Side-chain replacements in a nanobody against a clostridial transcriptional regulator

The target was a predicted transcriptional regulator from Clostridia, or possibly one domain of it, with this sequence: MYKLKIKEFRVNAGYSQAYMASLLNMSKSYYSDLENCKYPIKLSTLCKIAKIFNVHSSDLFMCEHELSE

The binder was a nanobody (VHH), and the starting design, which served as the first lead, had this sequence: QVQLVETGGGLVQPGGSLRLSCTASGFRINIYIMYWVRQAPGKGLEWLSGIMGPGGDTSYARSVKGRFTISRDNAKNTLYLQMNSLQPDDTAVYFCVKRHVDVYTGKTYLYWGQGTQVTVSS

A model of the two together, with the target as the first chain:
Amino acid sequence: MYKLKIKEFRVNAGYSQAYMASLLNMSKSYYSDLENCKYPIKLSTLCKIAKIFNVHSSDLFMCEHELSE
Amino acid sequence: QVQLVETGGGLVQPGGSLRLSCTASGFRINIYIMYWVRQAPGKGLEWLSGIMGPGGDTSYARSVKGRFTISRDNAKNTLYLQMNSLQPDDTAVYFCVKRHVDVYTGKTYLYWGQGTQVTVSS
Repeated sequence: MYKLKIKEFRVNAGYSQAYMASLLNMSKSYYSDLENCKYPIKLSTLCKIAKIFNVHSSDLFMCEHELSE
Repeated sequence: QVQLVETGGGLVQPGGSLRLSCTASGFRINIYIMYWVRQAPGKGLEWLSGIMGPGGDTSYARSVKGRFTISRDNAKNTLYLQMNSLQPDDTAVYFCVKRHVDVYTGKTYLYWGQGTQVTVSS
């Protein structure tokens, strides 16, 4: 499956979950659930997050096969 | 590897201005909290200013608020500190600092540049 890295980008940027939620036009609780992988993330949401951080969308996740060595 | 290189220090008369630059390599400055910190001769470290996130929210120590301005140029991967109305007690080595949090361990790491000397002579 995959692992999300959006928490790392958010925390290191100094953003709160509430601030991220406001940028994405969603509730804080829904954003928190997405960040903690409680729900599948939509590709559109991932693209919005990549734009917020000015990174490639591929920077925001890793497929599990890429984690194994 | 993370590298931070400060430039722009020098000798300036009281009331004068300087702009410090910090060029970063090994990471993108717009996705990390960045600080300016100084150390006056014989004194401890003093946090001066911070800038965070792609939105660029800024904060300042009371001692420099209104005189110093933190900014950055993401295309040049460079952090700036504009210092106005300098006084002799602003004499110090000025450091650029990257804050990194490892979200798995919760540990915070600070990465420092070599520093640039600012001297305000009376």

The site comprised target helix residues Lys7, Glu8, Phe9, Val11, Asn12, Ala13, Tyr19, Ile52 and Phe53, loop residues Gly14, Tyr15, Asn54 and Val55, and strand residue Lys3. Numbering is sequential along each chain and follows no antibody scheme. All structures and outcomes here were computed, and none was measured.

Round 1 combined Tyr32Met in CDR1 with Pro54Val in CDR2. The tyrosine had rested against target Asn12, and the proline against target Tyr15, Ile52 and Phe53. The pair was predicted to destabilize the complex. The variant could not be placed reliably on the target, so the loss of either ring remained only a possible cause.

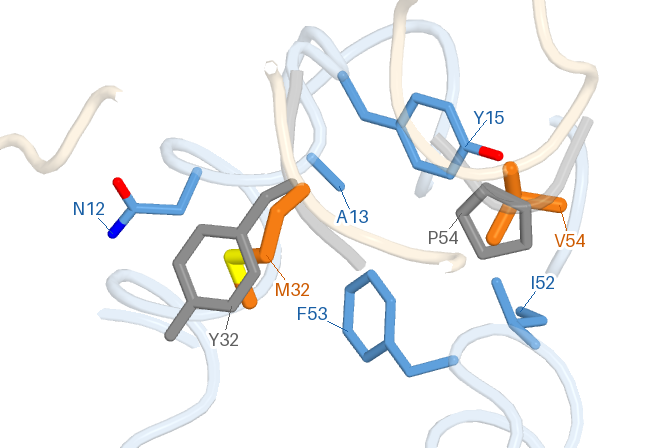
Pro54Val and Tyr32Met, with old side chains in gray, new ones in orange and target Asn12, Ala13, Tyr15, Ile52 and Phe53 in blue. Only one of the repeated predictions is pictured each time, with dashes for its possible hydrogen bonds; the description keeps to bonds found in a majority of the models.

Round 2 tried Tyr32Leu, again beside target Asn12, with Gly55Leu in CDR2, where the glycine backbone had hydrogen-bonded to target Tyr15. These replacements were predicted to be damaging, and the starting design remained the current lead. No dependable binding geometry emerged to show which leucine was responsible.

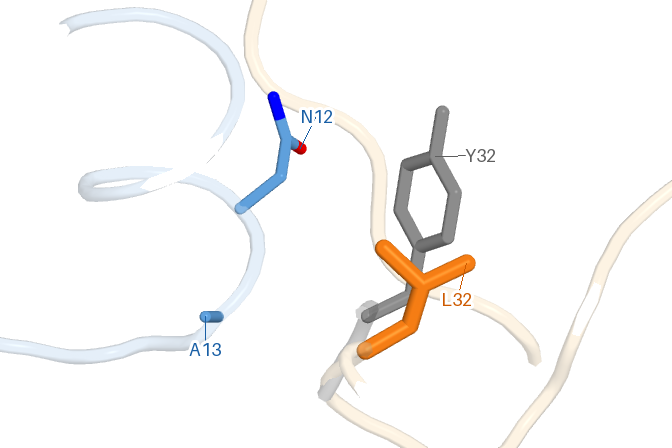
Tyr32Leu beside target Asn12 and Ala13.

Round 3 paired Ile33Val in CDR1 with Asp57His in CDR2. The isoleucine had touched target Ala13 and Gly14 and shared a backbone hydrogen bond with Asn12, while the aspartate had no persistent contact. The pair was predicted to stabilize the complex greatly, and both replacements entered the current lead. The valine kept the bond and the Ala13 contact, the histidine lay against target Tyr19, and binder Arg99 gained a hydrogen bond to the target Val11 backbone. A shorter side chain may have let the loops settle better, or the new ring contact may have helped; this round could not separate the two.

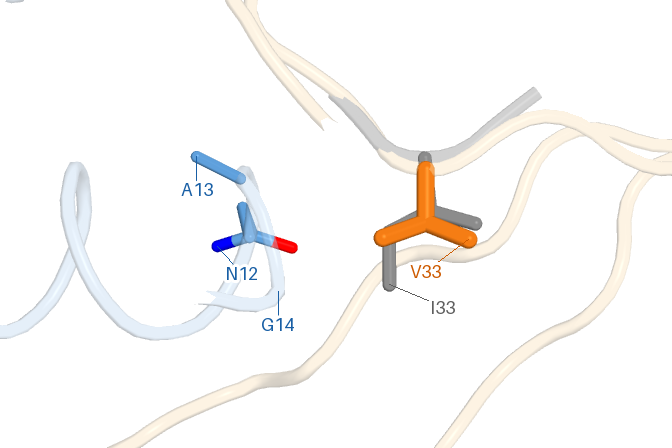
Ile33Val with target Asn12, Ala13 and Gly14.

Round 4 introduced Met52Asn in CDR2 and Tyr104Asp in CDR3. In the current lead, the methionine covered target Gly14 and Tyr15, and the tyrosine leaned on target Glu8. The changes were predicted to be tolerated, with about the same standing, and were not kept. The asparagine only grazed target Ala13, Gly14 and Tyr15, and the aspartate had no lasting partner, suggesting that neither original contact was essential.

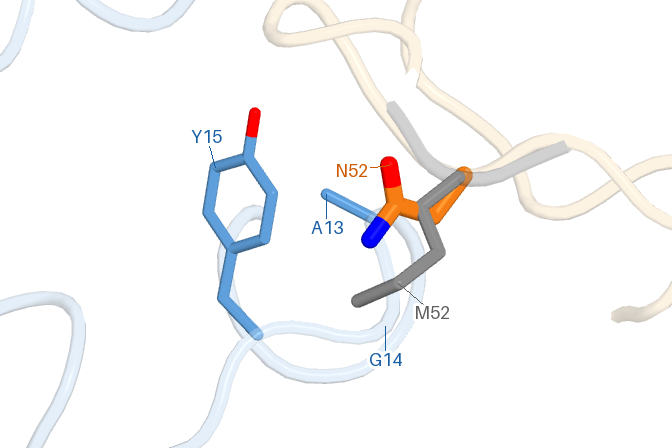
Met52Asn near target Ala13, Gly14 and Tyr15.

Round 5 made Pro54Leu, at the hydrophobic patch of target Tyr15, Ile52 and Phe53, and His100Ser, at a CDR3 position that brushed target Asn12. The result was predicted to be damaging. Both new residues kept those contacts, but binder Arg28 lost its hydrogen bond to the target Asn54 backbone. New backbone bonds ran from binder Ile31 to target Ala13 and from binder Gly53 to target Tyr15. The loops may have shifted without the rigid proline, although the contacts did not clearly explain the decline.

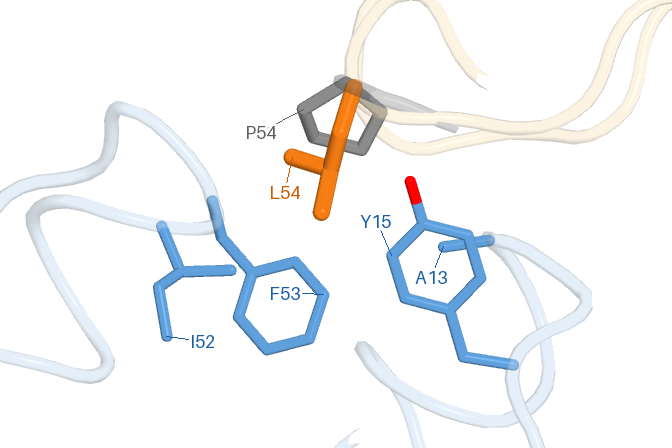
Pro54Leu among target Ala13, Tyr15, Ile52 and Phe53.

Round 6 tested Val33Gln and Met52Leu. The valine had touched target Ala13 and bonded through its backbone to Asn12, and the methionine had lain over target Gly14 and Tyr15. Strong destabilization of the complex was predicted. The leucine retained the methionine's partners, whereas the glutamine kept the backbone bond but lost the Ala13 contact. A longer, polar side chain may fit poorly where the two backbones meet, though the branched leucine could also have contributed.

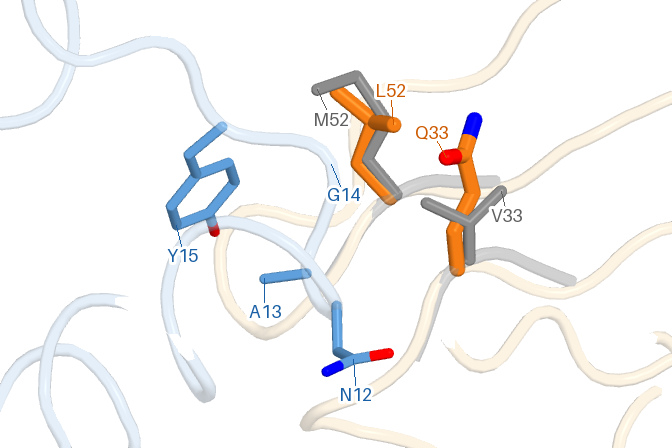
Met52Leu and Val33Gln along target Asn12, Ala13, Gly14 and Tyr15.

Round 7 brought together Arg28Asn in CDR1 and Gly55Trp. The arginine had hydrogen-bonded to the target Asn54 backbone, and the glycine backbone to target Tyr15. This combination was predicted to be roughly neutral, leaving the current lead in place. The asparagine hardly reached Asn54, but the tryptophan preserved the Tyr15 bond, and binder Ile31 gained a backbone bond to target Ala13 and contact with target Phe53. Gains may have offset losses, and binder position 55 apparently had room for a large residue.

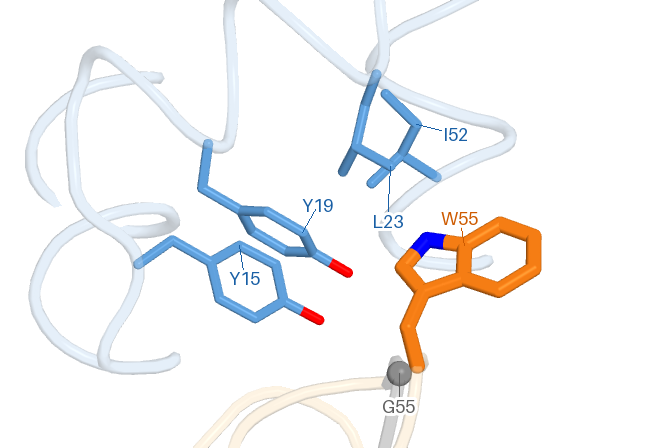
Gly55Trp with target Tyr15, Tyr19, Leu23 and Ile52.

Round 8 changed adjacent residues with Pro54Ile and Gly55Val. The proline had sat against target Tyr15, Ile52 and Phe53, with the glycine backbone bonded to Tyr15. The replacements were predicted to be severely damaging. The isoleucine touched Tyr15 and Phe53 and made its own backbone bond to Tyr15, but lost Ile52, while the valine merely skimmed Tyr15. Consecutive beta-branched residues restrict the backbone and may have distorted this turn.

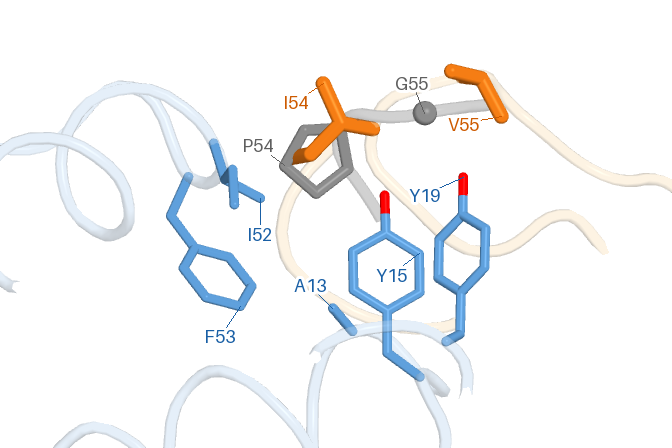
Pro54Ile and Gly55Val facing target Ala13, Tyr15, Tyr19, Ile52 and Phe53.

In round 9, Arg28Val and Arg99Leu replaced arginines in CDR1 and CDR3 that had hydrogen-bonded to the target backbone at Asn54 and Val11, respectively. They were predicted to destabilize the complex strongly, and the binder's placement became uncertain. Aliphatic side chains cannot donate hydrogen bonds. Since Arg28 had been dispensable in round 7, losing Arg99 seemed the likelier cause.

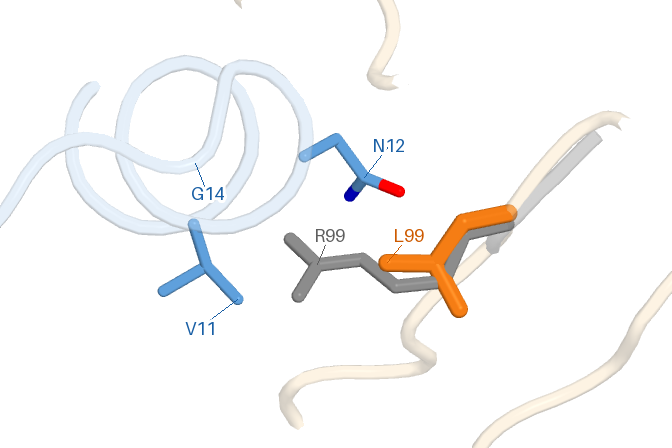
Arg99Leu near target Val11, Asn12 and Gly14.

Round 10 combined Gly53Ile in CDR2 with Tyr104Lys. The glycine had bonded backbone to backbone with target Ala13, and the tyrosine had touched target Glu8. The pair was predicted to be highly damaging and gave no trustworthy arrangement of the chains. The tyrosine had been replaced without net cost in round 4, which pointed tentatively to crowding at the former glycine.

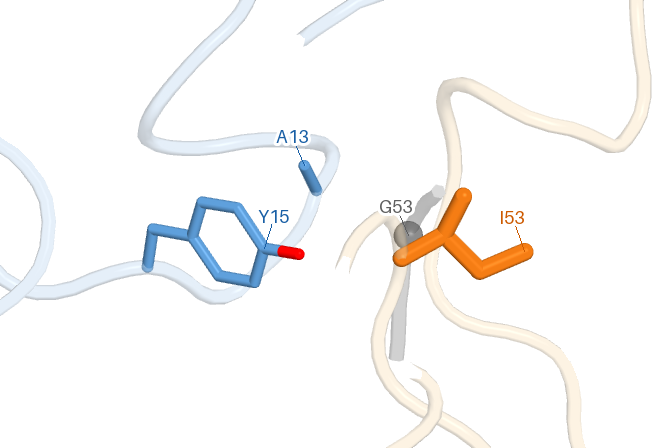
Gly53Ile beside target Ala13 and Tyr15.

Round 11 tried Tyr32Asn with Val103Asn in CDR3. The tyrosine had lain against target Asn12, and the valine against target Lys7, Glu8 and Val11. A large loss of complex stability was predicted, and the new contacts could not be assigned with confidence. Small polar amides may have been poor substitutes for the ring and methyl groups that covered this helix.

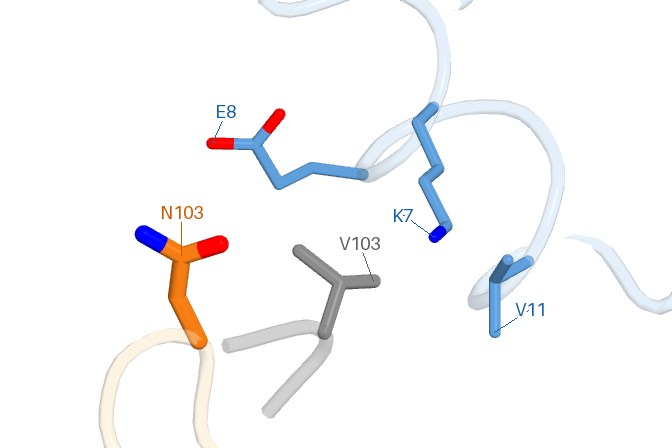
Val103Asn with target Lys7, Glu8 and Val11, the variant superimposed on the earlier design's pose.

Round 12 made Val101Asn and Val103Arg in CDR3. Binder Val101 had touched target Val11 and bonded through its backbone to Asn12, while binder Val103 had contacted target Lys7, Glu8 and Val11. The changes were predicted to destabilize the complex severely. No reliable docked structure resulted, but as in round 11, the outcome suggested that this helix face favored compact nonpolar partners despite its charged residues.

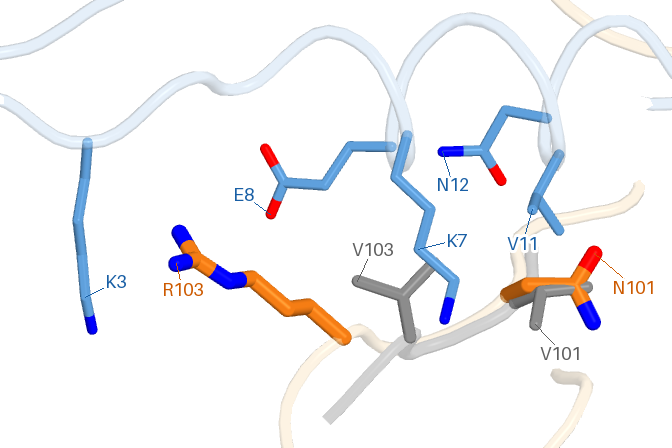
Val103Arg and Val101Asn by target Lys3, Lys7, Glu8, Val11 and Asn12.

Round 13 applied Pro54Arg and Gly55Pro to the turn that had covered target Tyr15, Ile52 and Phe53 and hydrogen-bonded to Tyr15. This was predicted to be damaging. The arginine lay along target Tyr15 and Tyr19, and the new proline, which has no backbone NH, lost the bond and only brushed Tyr19. Binder Ile31 gained a backbone bond to target Ala13 and contact with Phe53, apparently too little to compensate for the turn leaving Ile52 and Phe53.

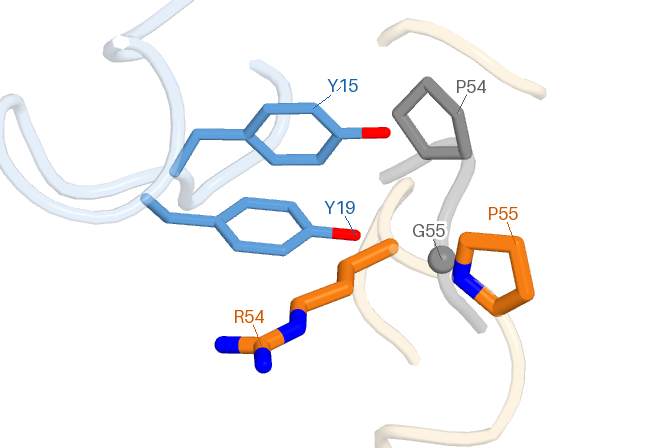
Pro54Arg and Gly55Pro with target Tyr15 and Tyr19, the old binder superimposed on the new pose.

Round 14 paired Gly53Leu with His57Ala. The glycine had bonded to the target Ala13 backbone, and the histidine had rested on target Tyr19. The variant was predicted to form a much less stable complex. The leucine kept the Ala13 bond and added a backbone bond to target Tyr15, but the alanine made no sustained contact, and binder Pro54 lost target Phe53. Extra bulk at binder position 53 may have displaced the neighboring proline.

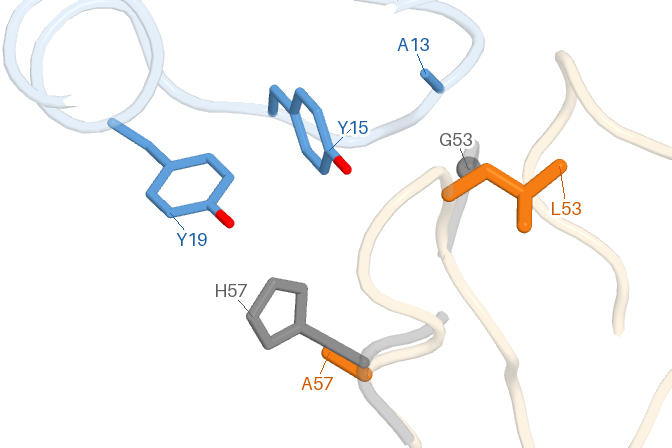
Gly53Leu and His57Ala near target Ala13, Tyr15 and Tyr19.

Round 15 tested Tyr32Leu and His100Leu around target Asn12, which the tyrosine had pressed against and the histidine had lightly touched. The pair was predicted to destabilize the complex. Each leucine reproduced its predecessor's contact, so the contacts offered no explanation.

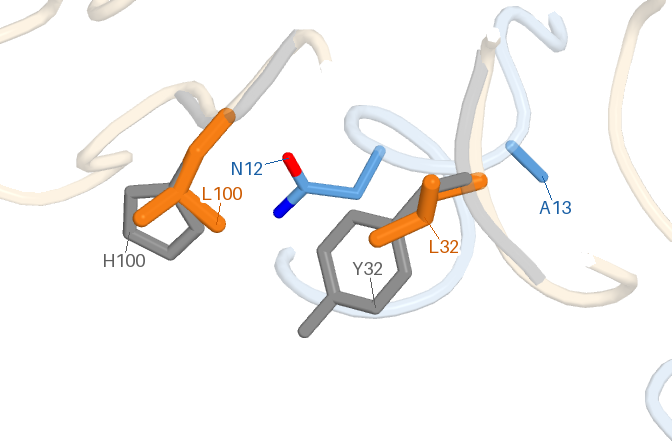
Tyr32Leu and His100Leu beside target Asn12 and Ala13.

Round 16 introduced Gly53Glu and Tyr104Arg, where the glycine had bonded to the target Ala13 backbone and the tyrosine had met target Glu8. The combination was predicted to be very damaging, with no well-defined binding mode. Although arginine can pair with glutamate, any such benefit was probably outweighed by putting a side chain at binder position 53.

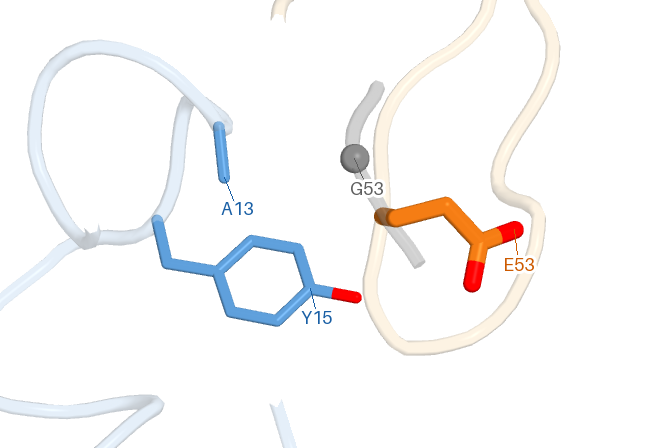
Gly53Glu with target Ala13 and Tyr15.

Round 17 made His57Tyr and Arg99Lys. The histidine had contacted target Tyr19, and the arginine had bonded to the target Val11 backbone. Together the replacements were predicted to destabilize the complex greatly. The tyrosine touched target Tyr15 and Tyr19 and hydrogen-bonded to the latter, but the lysine lost the Val11 bond and just grazed target Asn12. This suggested that the reach and shape of arginine's guanidinium group mattered beyond its charge.

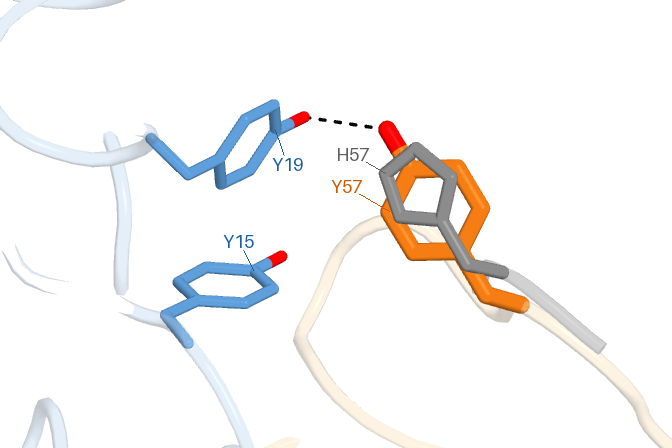
His57Tyr next to target Tyr15 and Tyr19.

Round 18 combined Ile31Leu in CDR1 with His57Asp, a return to the starting residue. The isoleucine had touched target Phe9, and the histidine target Tyr19. The pair was predicted to be advantageous and was carried into the current lead. The leucine reached target Phe9, Phe53 and Val55 and bonded backbone to backbone with Ala13, while the aspartate scarcely met Tyr19. Leucine branches farther from the backbone than isoleucine and may have filled this hydrophobic patch better. The Ala13 bond alone seemed insufficient, having appeared without net benefit in rounds 5, 7 and 13.

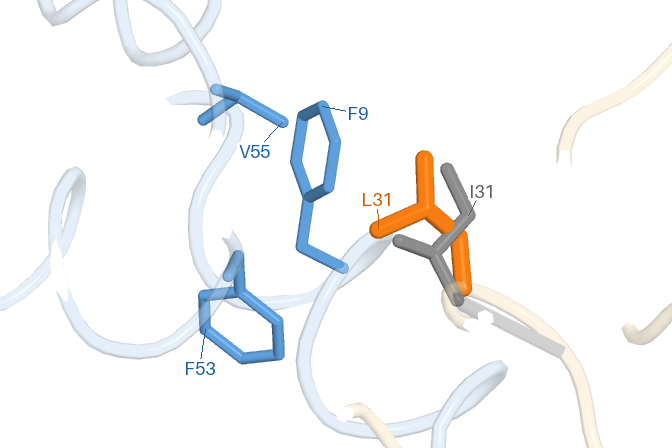
Ile31Leu among target Phe9, Phe53 and Val55.

The round 18 design was the best overall, with this sequence: QVQLVETGGGLVQPGGSLRLSCTASGFRINLYVMYWVRQAPGKGLEWLSGIMGPGGDTSYARSVKGRFTISRDNAKNTLYLQMNSLQPDDTAVYFCVKRHVDVYTGKTYLYWGQGTQVTVSS

It differed from the start only by Ile31Leu and Ile33Val, which together were predicted to stabilize the complex greatly, so His57 was not required for a large gain. Its interface was modelled with moderate confidence.

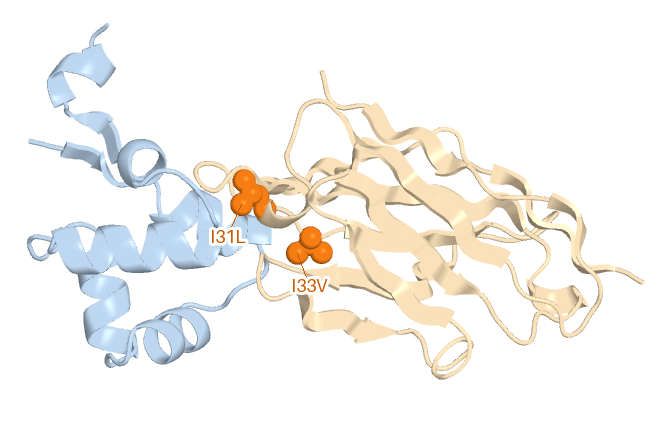
The whole final complex, with the target in pale blue, the binder in pale orange and the changed side chains, Leu31 and Val33, as orange spheres.

Overall, the predictions favored a binder whose backbone paired with target Asn12 and Ala13 through positions 31, 33 and 53, with nonpolar contacts on either side. In CDR1 that meant leucine at 31 against target Phe9, Phe53 and Val55, tyrosine at 32 over target Asn12, and a compact valine at 33. In CDR2 it meant glycine at 53 and proline at 54 against target Tyr15, Ile52 and Phe53, with the backbone at 55 able to bond to Tyr15. In CDR3 it meant arginine at 99 reaching the target Val11 backbone, and valines at 101 and 103 on the same helix. Binder positions 28, 52, 55, 57 and 104 accepted some change, although the best design had Arg28 bonded to target Asn54 and Tyr104 to target Lys3 and Glu8. Because replacements came in pairs, individual preferences remained inferences, but the predictions disfavored bulk at binder position 53, polar side chains at 33, 101 or 103, and the loss of Tyr32, Pro54 or Arg99, even when lysine stood in for the arginine.